# A minibinder against bacterial L-threonylcarbamoyladenylate synthase

The starting design is a 72-residue minibinder with three helices, set against a mostly helical surface of a bacterial L-threonylcarbamoyladenylate synthase. All structures and effects on binding described here are computed, and none is an experimental measurement.

Target sequence: MNGITEILKIDPEKPQELLVGRAVHVLKNGGVIGYPTETVYGIGCNFFHQEAVDRIYTMKKRRHDKAFILIVADPLQVRDVVAEIPESAERLMENFWPGPLTIIFKSAPHLQQSEFRRSKTIAVRIPDCRICLSLLKGCGFPIVSTSANLDQQTPADTAGEVLALFDKKLDLIIDGGRTPGTTPSTIVDVTKTPVKIIRQGAISKLEINTVLDAV

Starting binder: SLINPNGKGGGLIPPVKQLLVEMFRAVKASGNPAAWKPFRALLKELGKIDEAAMLAAMTPEEREEYRRKNYQ

Computed backbone of the complex, before any changes:
């Protein structure tokens, strides 16, 4: 079947283990998928699979010096990819993860030497999405994540919109229904002193600062 | 008034923001998990008001640039 992207319907509240396993298999073999989050639909692949990462840069027409977000399953996976977790980040993780918060950390030294991405920082999120967490658990590796949109357009919030934008460019689209939010994650940079809010998304500046000021 | 008239510092005045920090600390110290839900709901709603005041202080061009940055 030439150029047909498979659509796989997975229950967002009770993800079917066998269906998640099929998506995990695609990711383990270097596939690129569309999938739902608690914010918008995303495009993702195995972070350590350079060819898959390059496919995403190409289909998004994104400059290679612009990093993508990583989604991870738990705090142990965070520690594998960051150099340190400052107290500010611990408080933010405790209060907002799993959830629509992305934290920019200083990259682990082994990632700073990576040939496919030369960056001193890395953006990480533990998503509040049962499908995402099931995928991450089954994969055992971080998943590259970017919004399912082209060039600053509003990201897709249904699998049909993902298909319309990326037909024949994805190996699989997970249909988890319409995503509940239309606003992307909030991005906070904990490598700065003071901590810097890079993007106010689903979590307000007030919410972030209340947590940080309460320390 | 609880709202900063010009919106440039965010929408909520500093005494209200300090009260929210004190409330956060009190909820945490209470050890009562049921207190978090109503407090987080309040904080979320006040966060929307604070953001709306910030956006209202922007020019239309500034608002459009702010929104475009959210999708990079």

Four binder residues, Leu12, Lys17, Leu20 and Leu43, gather around the target's Leu206. Along binder helix 1, Val21 and Phe24 lie against target Thr210 and Ala214, while Arg25 hydrogen-bonds to the backbone of target Asp213 and Ala214. On helix 2, Arg40 hydrogen-bonds to target Asn95 and Glu51 to target Gln200. The binder's tail also reaches Gln200 and nearby loops.

## Helix 1 and the target's Asn95 edge

The first design, F24Y/G47A, is favored by the calculation over the start. Binder Tyr24 keeps the ring contacts with target Asn95, Val211 and Ala214, gives up Thr210, and adds a hydrogen bond to Asn95. A hydroxyl-bearing ring plausibly suits this border between polar and nonpolar surface. On helix 2, Ala47 sets a methyl group against target Leu206, which glycine only grazes. Binder Lys28 also gains a salt bridge to target Glu94. The two changes share the credit, and both carry forward in the incumbent, the best design so far.

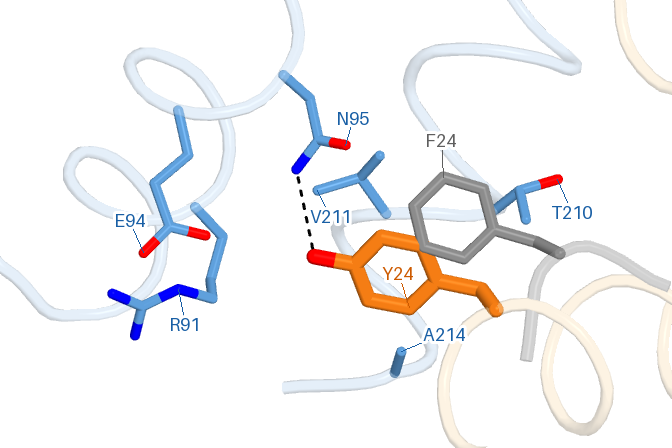
F24Y near target Glu94, Asn95 and Val211, with the old side chain in gray, the new one in orange and target residues in blue. Here and below, any dashes link polar atoms that lie close in one sampled model; the discussion ignores those that don't recur across predictions.

K17Q/L20F has a much lower predicted affinity than the incumbent. Both original helix 1 residues rest on target Leu206, and with them replaced the binder has no reliable placement. A rigid phenyl ring may fit poorly where leucine sits, though the loss of lysine could matter too.

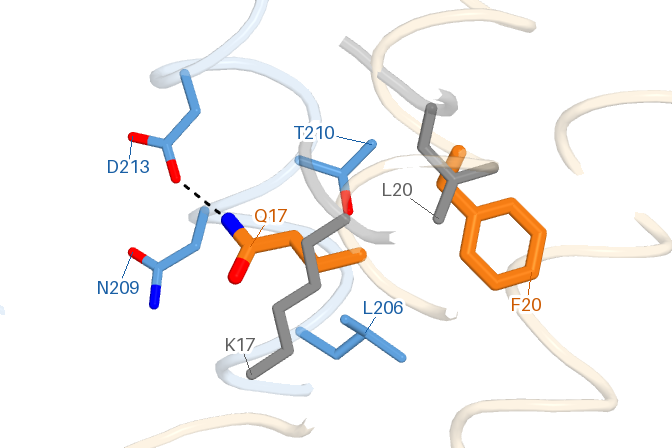
K17Q/L20F beside target Leu206, Asn209, Thr210 and Asp213.

The calculation strongly disfavors V21P/Q72D. Binder Val21 normally covers target Thr210, Asp213 and Ala214, whereas the terminal Gln72 only brushes the area around target Pro184 and Arg199. No trustworthy complex emerges. Proline is the likelier cause, since it lacks the backbone hydrogen needed to continue helix 1 undistorted.

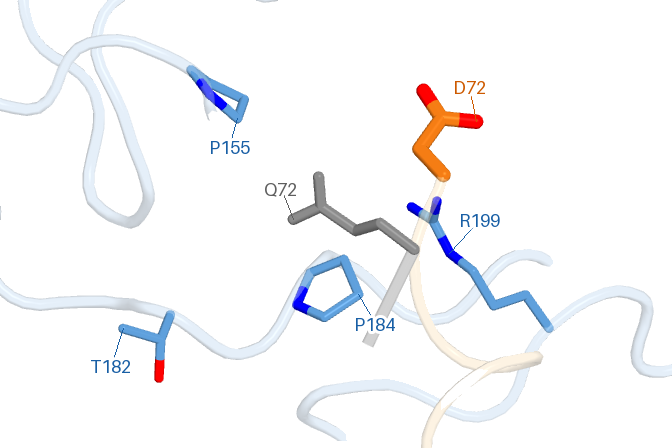
Q72D laid onto the incumbent's pose, near target Pro155, Thr182, Pro184 and Arg199.

Y24N/A47L/D50L is predicted to destabilize the complex severely, and its binding mode is unresolved. Asparagine removes the binder ring that spans target Asn95, Val211 and Ala214. On helix 2, Ala47 touches target Leu206 and Asp50 lies at its fringe, so two leucines may crowd that site despite their compatible chemistry.

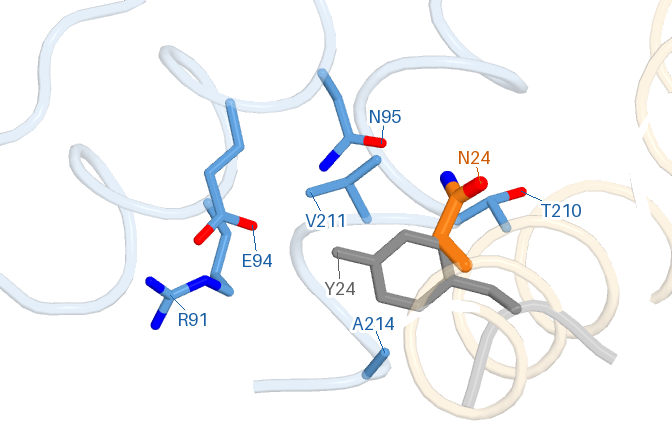
Y24N superimposed on the incumbent's pose, with target Asn95, Val211 and Ala214.

With Y24F/E45A/K48P, predicted affinity is lower. Binder Phe24 retains the ring packing but cannot hydrogen-bond to target Asn95, and the bridge from Lys28 to target Glu94 disappears. Binder Asn70 trades packing against target Gln200 for a hydrogen bond to Lys205. This is consistent with a useful tyrosine hydroxyl but does not isolate it: although positions 45 and 48 make no lasting target contact, a proline could disturb helix 2.

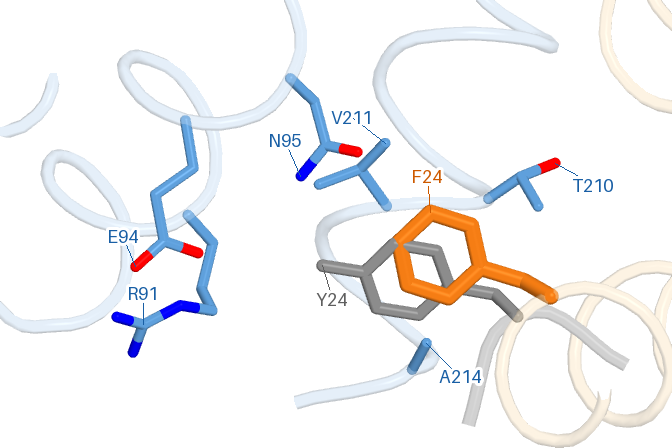
Y24F among target Glu94, Asn95, Val211 and Ala214.

## Helix 2 and the target backbone at Ala214

R40V/K44R/Y66L is heavily disfavored by the calculation. In the incumbent, binder Lys44 forms a salt bridge with target Glu207, while Arg40 and Tyr66 only skim target Asn95 and Gln200, respectively. The new design cannot be placed with confidence. Since arginine preserves the charge at position 44, the old contacts do not readily explain so large a loss.

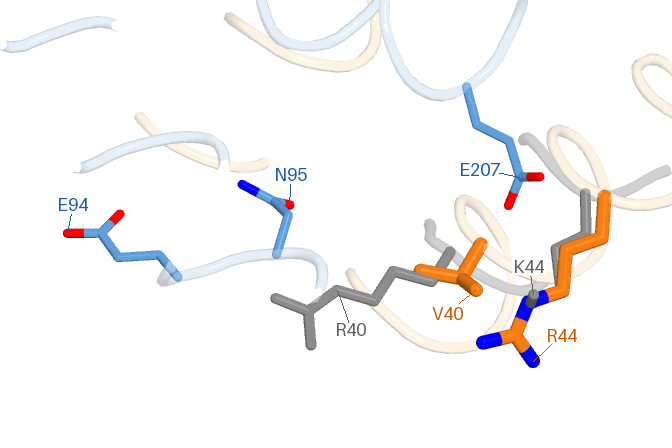
R40V/K44R with target Glu94, Asn95 and Glu207.

R40L/Y71I is predicted to destabilize the complex. Binder Leu40 loses arginine's light touch on target Asn95, and in the tail neither the incumbent's Tyr71 nor Ile71 holds a steady contact. Neighboring Asn70 stops packing against target Gln200, so the effect may be partly indirect, through the way the tail lies.

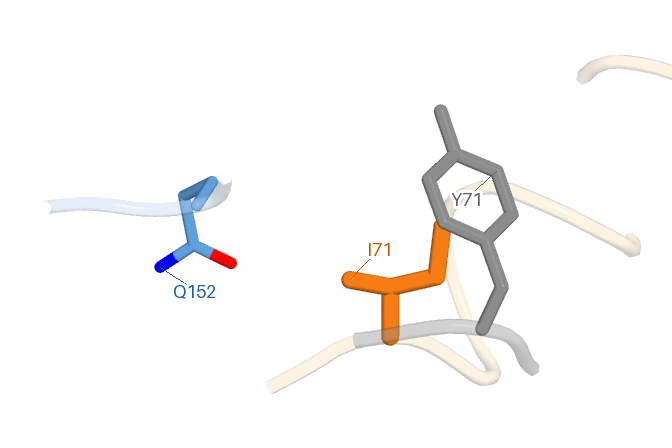
Y71I near target Gln152, with the old binder laid onto the new pose.

Predicted affinity is far lower for K17G/R25H, which has no dependable docked arrangement. Glycine removes the binder side chain that leans on target Leu206 and may loosen helix 1. Histidine, shorter than arginine and mostly neutral, probably cannot reproduce the hydrogen bonds to the backbone of target Asp213 and Ala214.

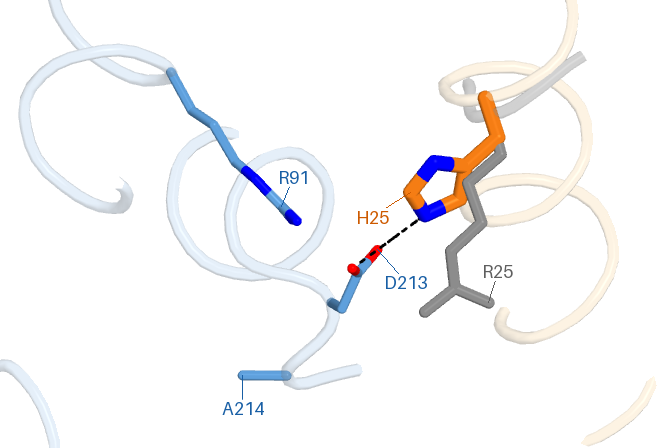
R25H beside target Arg91, Asp213 and Ala214.

Y24K/R25P/L43R is strongly disfavored, and the calculation settles on no convincing complex. The design removes the binder's Tyr24 ring, replaces the hydrogen-bonding Arg25 with a helix breaker, and puts a charge where Leu43 meets target Leu206, Glu207 and Thr210. Any of these could be costly.

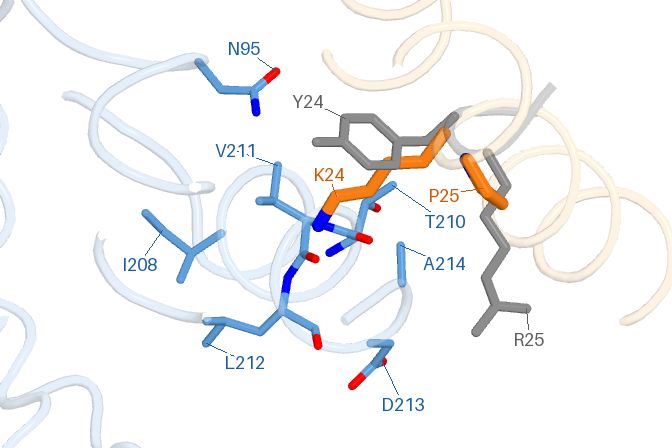
Y24K/R25P laid onto the incumbent's pose, with target Asn95, Val211, Asp213 and Ala214.

For R25K/N32D/D50Y, the prediction is a much less stable complex. Binder Lys25 still touches target Ala214 but makes neither of arginine's backbone hydrogen bonds, which suggests that the branched guanidinium group supplies more than charge. Asp32 and Tyr50 form no stable target contacts. The losses also spread along helix 1, as Lys17 and Leu20 leave target Leu206 and Val21 leaves target Thr210.

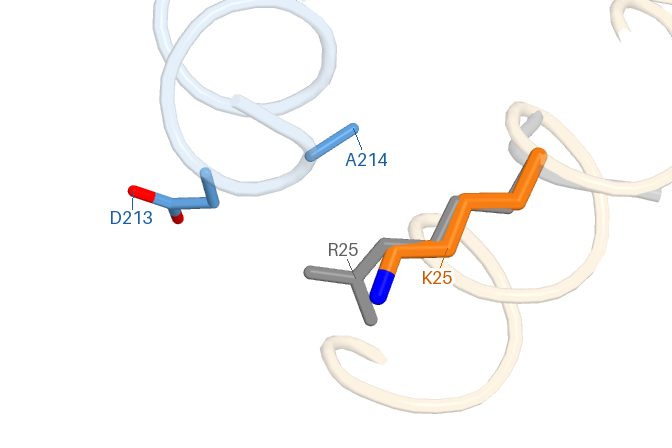
R25K next to target Asp213 and Ala214.

## The patch around target Leu206 and Thr210

L20E/R25K/L43E gives a far lower predicted affinity, with no credible bound structure. Binder Leu20 and Leu43 enclose target Leu206 from separate helices. Glutamates there would probably have to bury their charges, and Glu43 could be repelled by target Glu207. The arginine at binder position 25 is again missing.

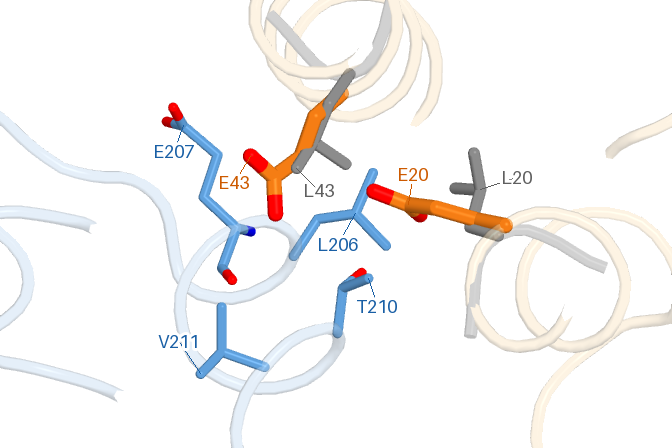
L20E/L43E overlaid on the incumbent's pose, around target Leu206, Glu207 and Thr210.

The calculation sharply disfavors L12F/V21N/K44Q. Binder Phe12 still meets target Leu206, but Asn21 exchanges valine's packing for a hydrogen bond to the backbone of target Val215, and neutral Gln44 loses the salt bridge to target Glu207. The binder shifts, bringing Arg25 to target Val215 and Trp36 to target Glu94. These gains apparently fail to offset the losses, which include Lys17 and Leu20 leaving Leu206 and Tyr24 losing its hydrogen bond to target Asn95.

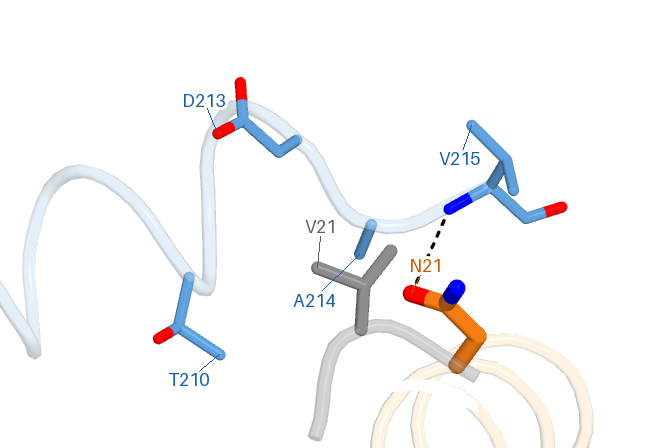
V21N with target Thr210, Asp213, Ala214 and Val215.

F39K/L46F is predicted to destabilize the complex greatly, leaving the binder's position uncertain. Its helix 2 residues Phe39 and Leu46 make only glancing contact with target Thr210 and Leu206, respectively, so direct contacts explain little. They may instead help hold the binder's helices together.

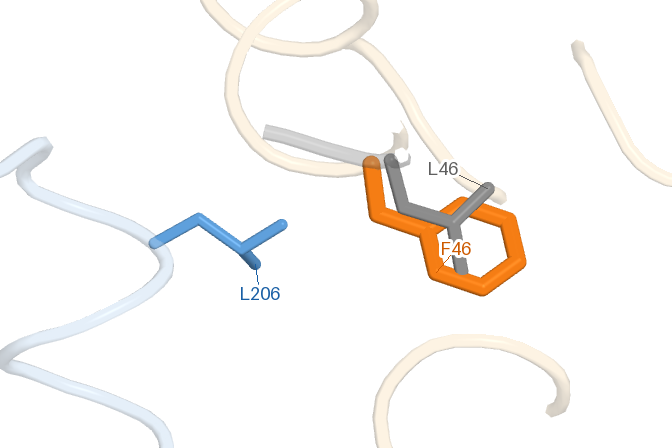
L46F laid onto the incumbent's pose beside target Leu206.

K17L/V21N/N70S lowers predicted affinity considerably. Binder Leu17 touches target Val215 instead of Leu206, Asn21 scarcely reaches the surface that valine covers, and Ser70 only grazes target Arg199 and Gln200. Binder Arg25, though unchanged, loses both backbone hydrogen bonds. Both designs containing Asn21 give up valine's packing, which points toward a nonpolar side chain there.

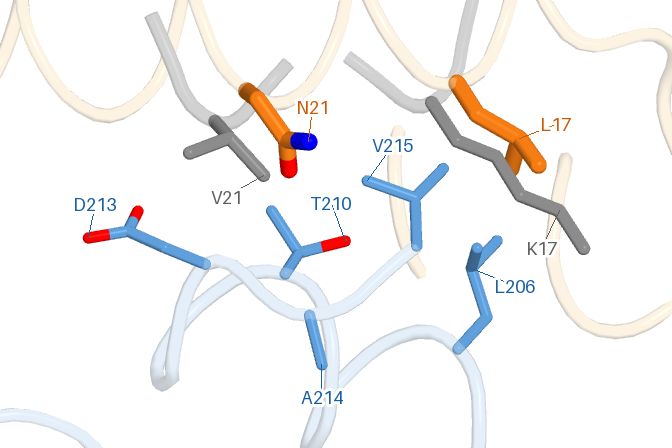
K17L/V21N along target Leu206, Thr210, Ala214 and Val215.

## Across the site from target Lys205 to Glu94

G9D/M54E/R67Y is predicted to stabilize the complex. On binder helix 2, Met54 has no steady partner, whereas Glu54 forms a salt bridge with target Lys205, beside the Leu206 patch. Positions 9 and 67 have no persistent target contact before or after. In the tail, Tyr71 gains a backbone-to-backbone hydrogen bond with target Gln200, and Gln72 a backbone hydrogen bond to target Arg199. The new charge pair is the most direct explanation, but no design isolates it. All three changes join the incumbent.

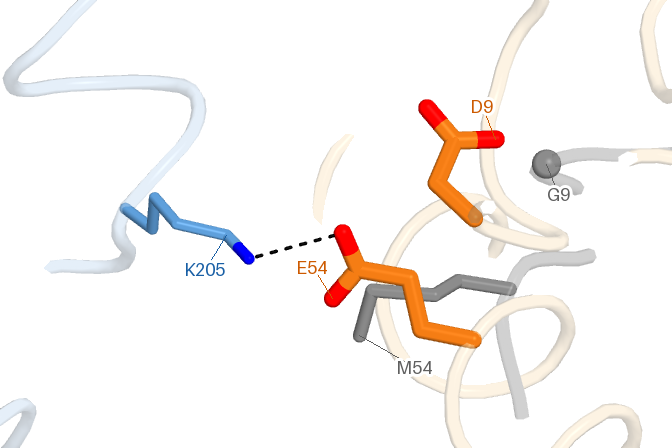
G9D/M54E shown with target Lys205.

Against this incumbent, L20V/Y24W has a much lower predicted affinity. The shorter Val20 meets target Thr210 rather than Leu206, while Trp24 lies against target Asn95, Thr210 and Val211 without tyrosine's hydrogen bond. Binder Trp36 and Phe39 pick up contacts, but Leu12 and Lys17 lose target Leu206 and Val21 loses target Ala214. Shape seems to matter even when the chemical class is preserved.

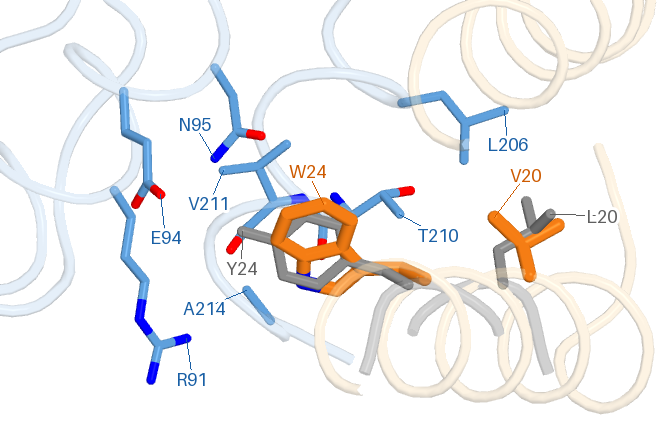
L20V/Y24W with target Asn95, Leu206, Thr210 and Val211.

L20S/R25N/E54Q is disfavored by a wide margin in the calculation. Binder Ser20 contacts target Thr210 in place of Leu206, Asn25 bonds to the backbone of target Val215 rather than Asp213 and Ala214, and Gln54 loses the bridge to target Lys205. The binder moves, with Gly10 and Leu12 reaching Lys205 while Lys17, Val21 and Tyr24 each shed a contact. Weakening several anchors together probably lets it slide.

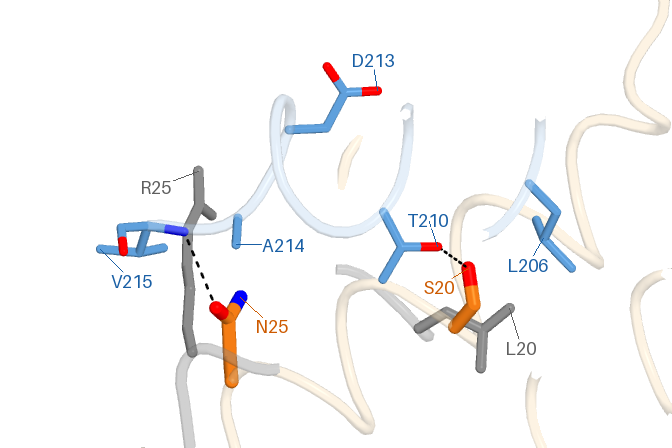
L20S/R25N near target Leu206, Thr210, Ala214 and Val215.

A large destabilization is predicted for K28M/A47S. Binder Met28 cannot pair with target Glu94 and only brushes Asn95, while Ser47 stays against target Leu206 but brings a hydroxyl to a nonpolar site. Binder Trp36 gains contacts with target Asn95 and Phe96, yet Lys17 loses target Leu206, Arg25 its bond to target Asp213, and Lys44 its bridge to target Glu207. Any relief from removing a positive charge near target Arg91 appears to be outweighed.

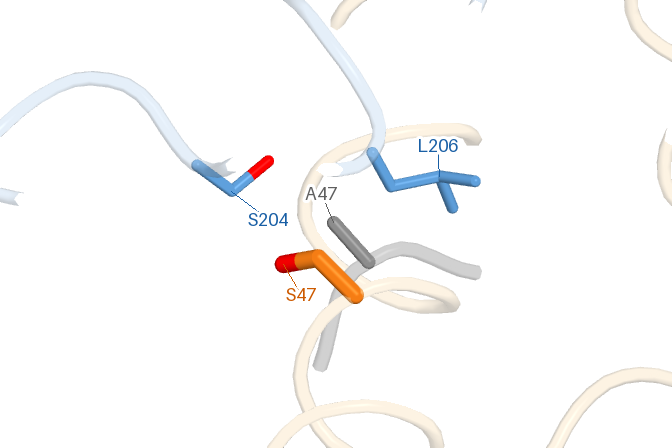
A47S beside target Ser204 and Leu206.

## The whole interface

The best design overall carries G9D/F24Y/G47A/M54E/R67Y. Its predicted affinity is far higher than that of the start, and its interface is modelled with confidence.

Final binder: SLINPNGKDGGLIPPVKQLLVEMYRAVKASGNPAAWKPFRALLKELAKIDEAAELAAMTPEEREEYYRKNYQ

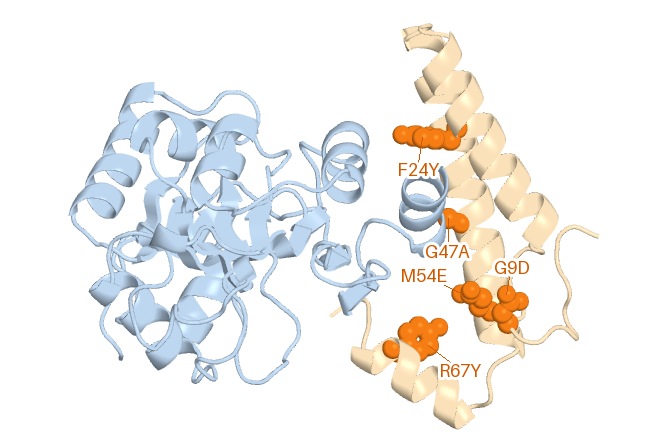
The final complex, with the target in pale blue, the binder in pale orange and side chains that differ from the start as orange spheres.

The predictions favor a close, nonpolar enclosure of target Leu206, built from binder Leu12, Leu20, Leu43, a small Ala47 and the long side chain of Lys17. Along helix 1, they favor a compact valine at 21 over target Thr210 and Ala214, a tyrosine at 24 that both packs and hydrogen-bonds at target Asn95, and an arginine at 25 for the backbone of target Asp213 and Ala214.

Around that center, the preferred model pairs opposite charges: binder Lys28 with target Glu94, Lys44 with target Glu207, and Glu54 with target Lys205. Binder Arg40 hydrogen-bonds to target Asn95, while Glu51, Tyr66, Asn70 and Tyr71 do so at target Gln200.

Because every design combines changes, these preferences for individual positions remain inferences. The calculations argue against prolines in the interface helices, polar or bulkier replacements around target Leu206, and the removal of salt bridges. Even conservative swaps at binder positions 20, 24 and 25 appear in strongly disfavored designs. What they favor is keeping the central packing intact while adding well-matched polar contacts at its rim.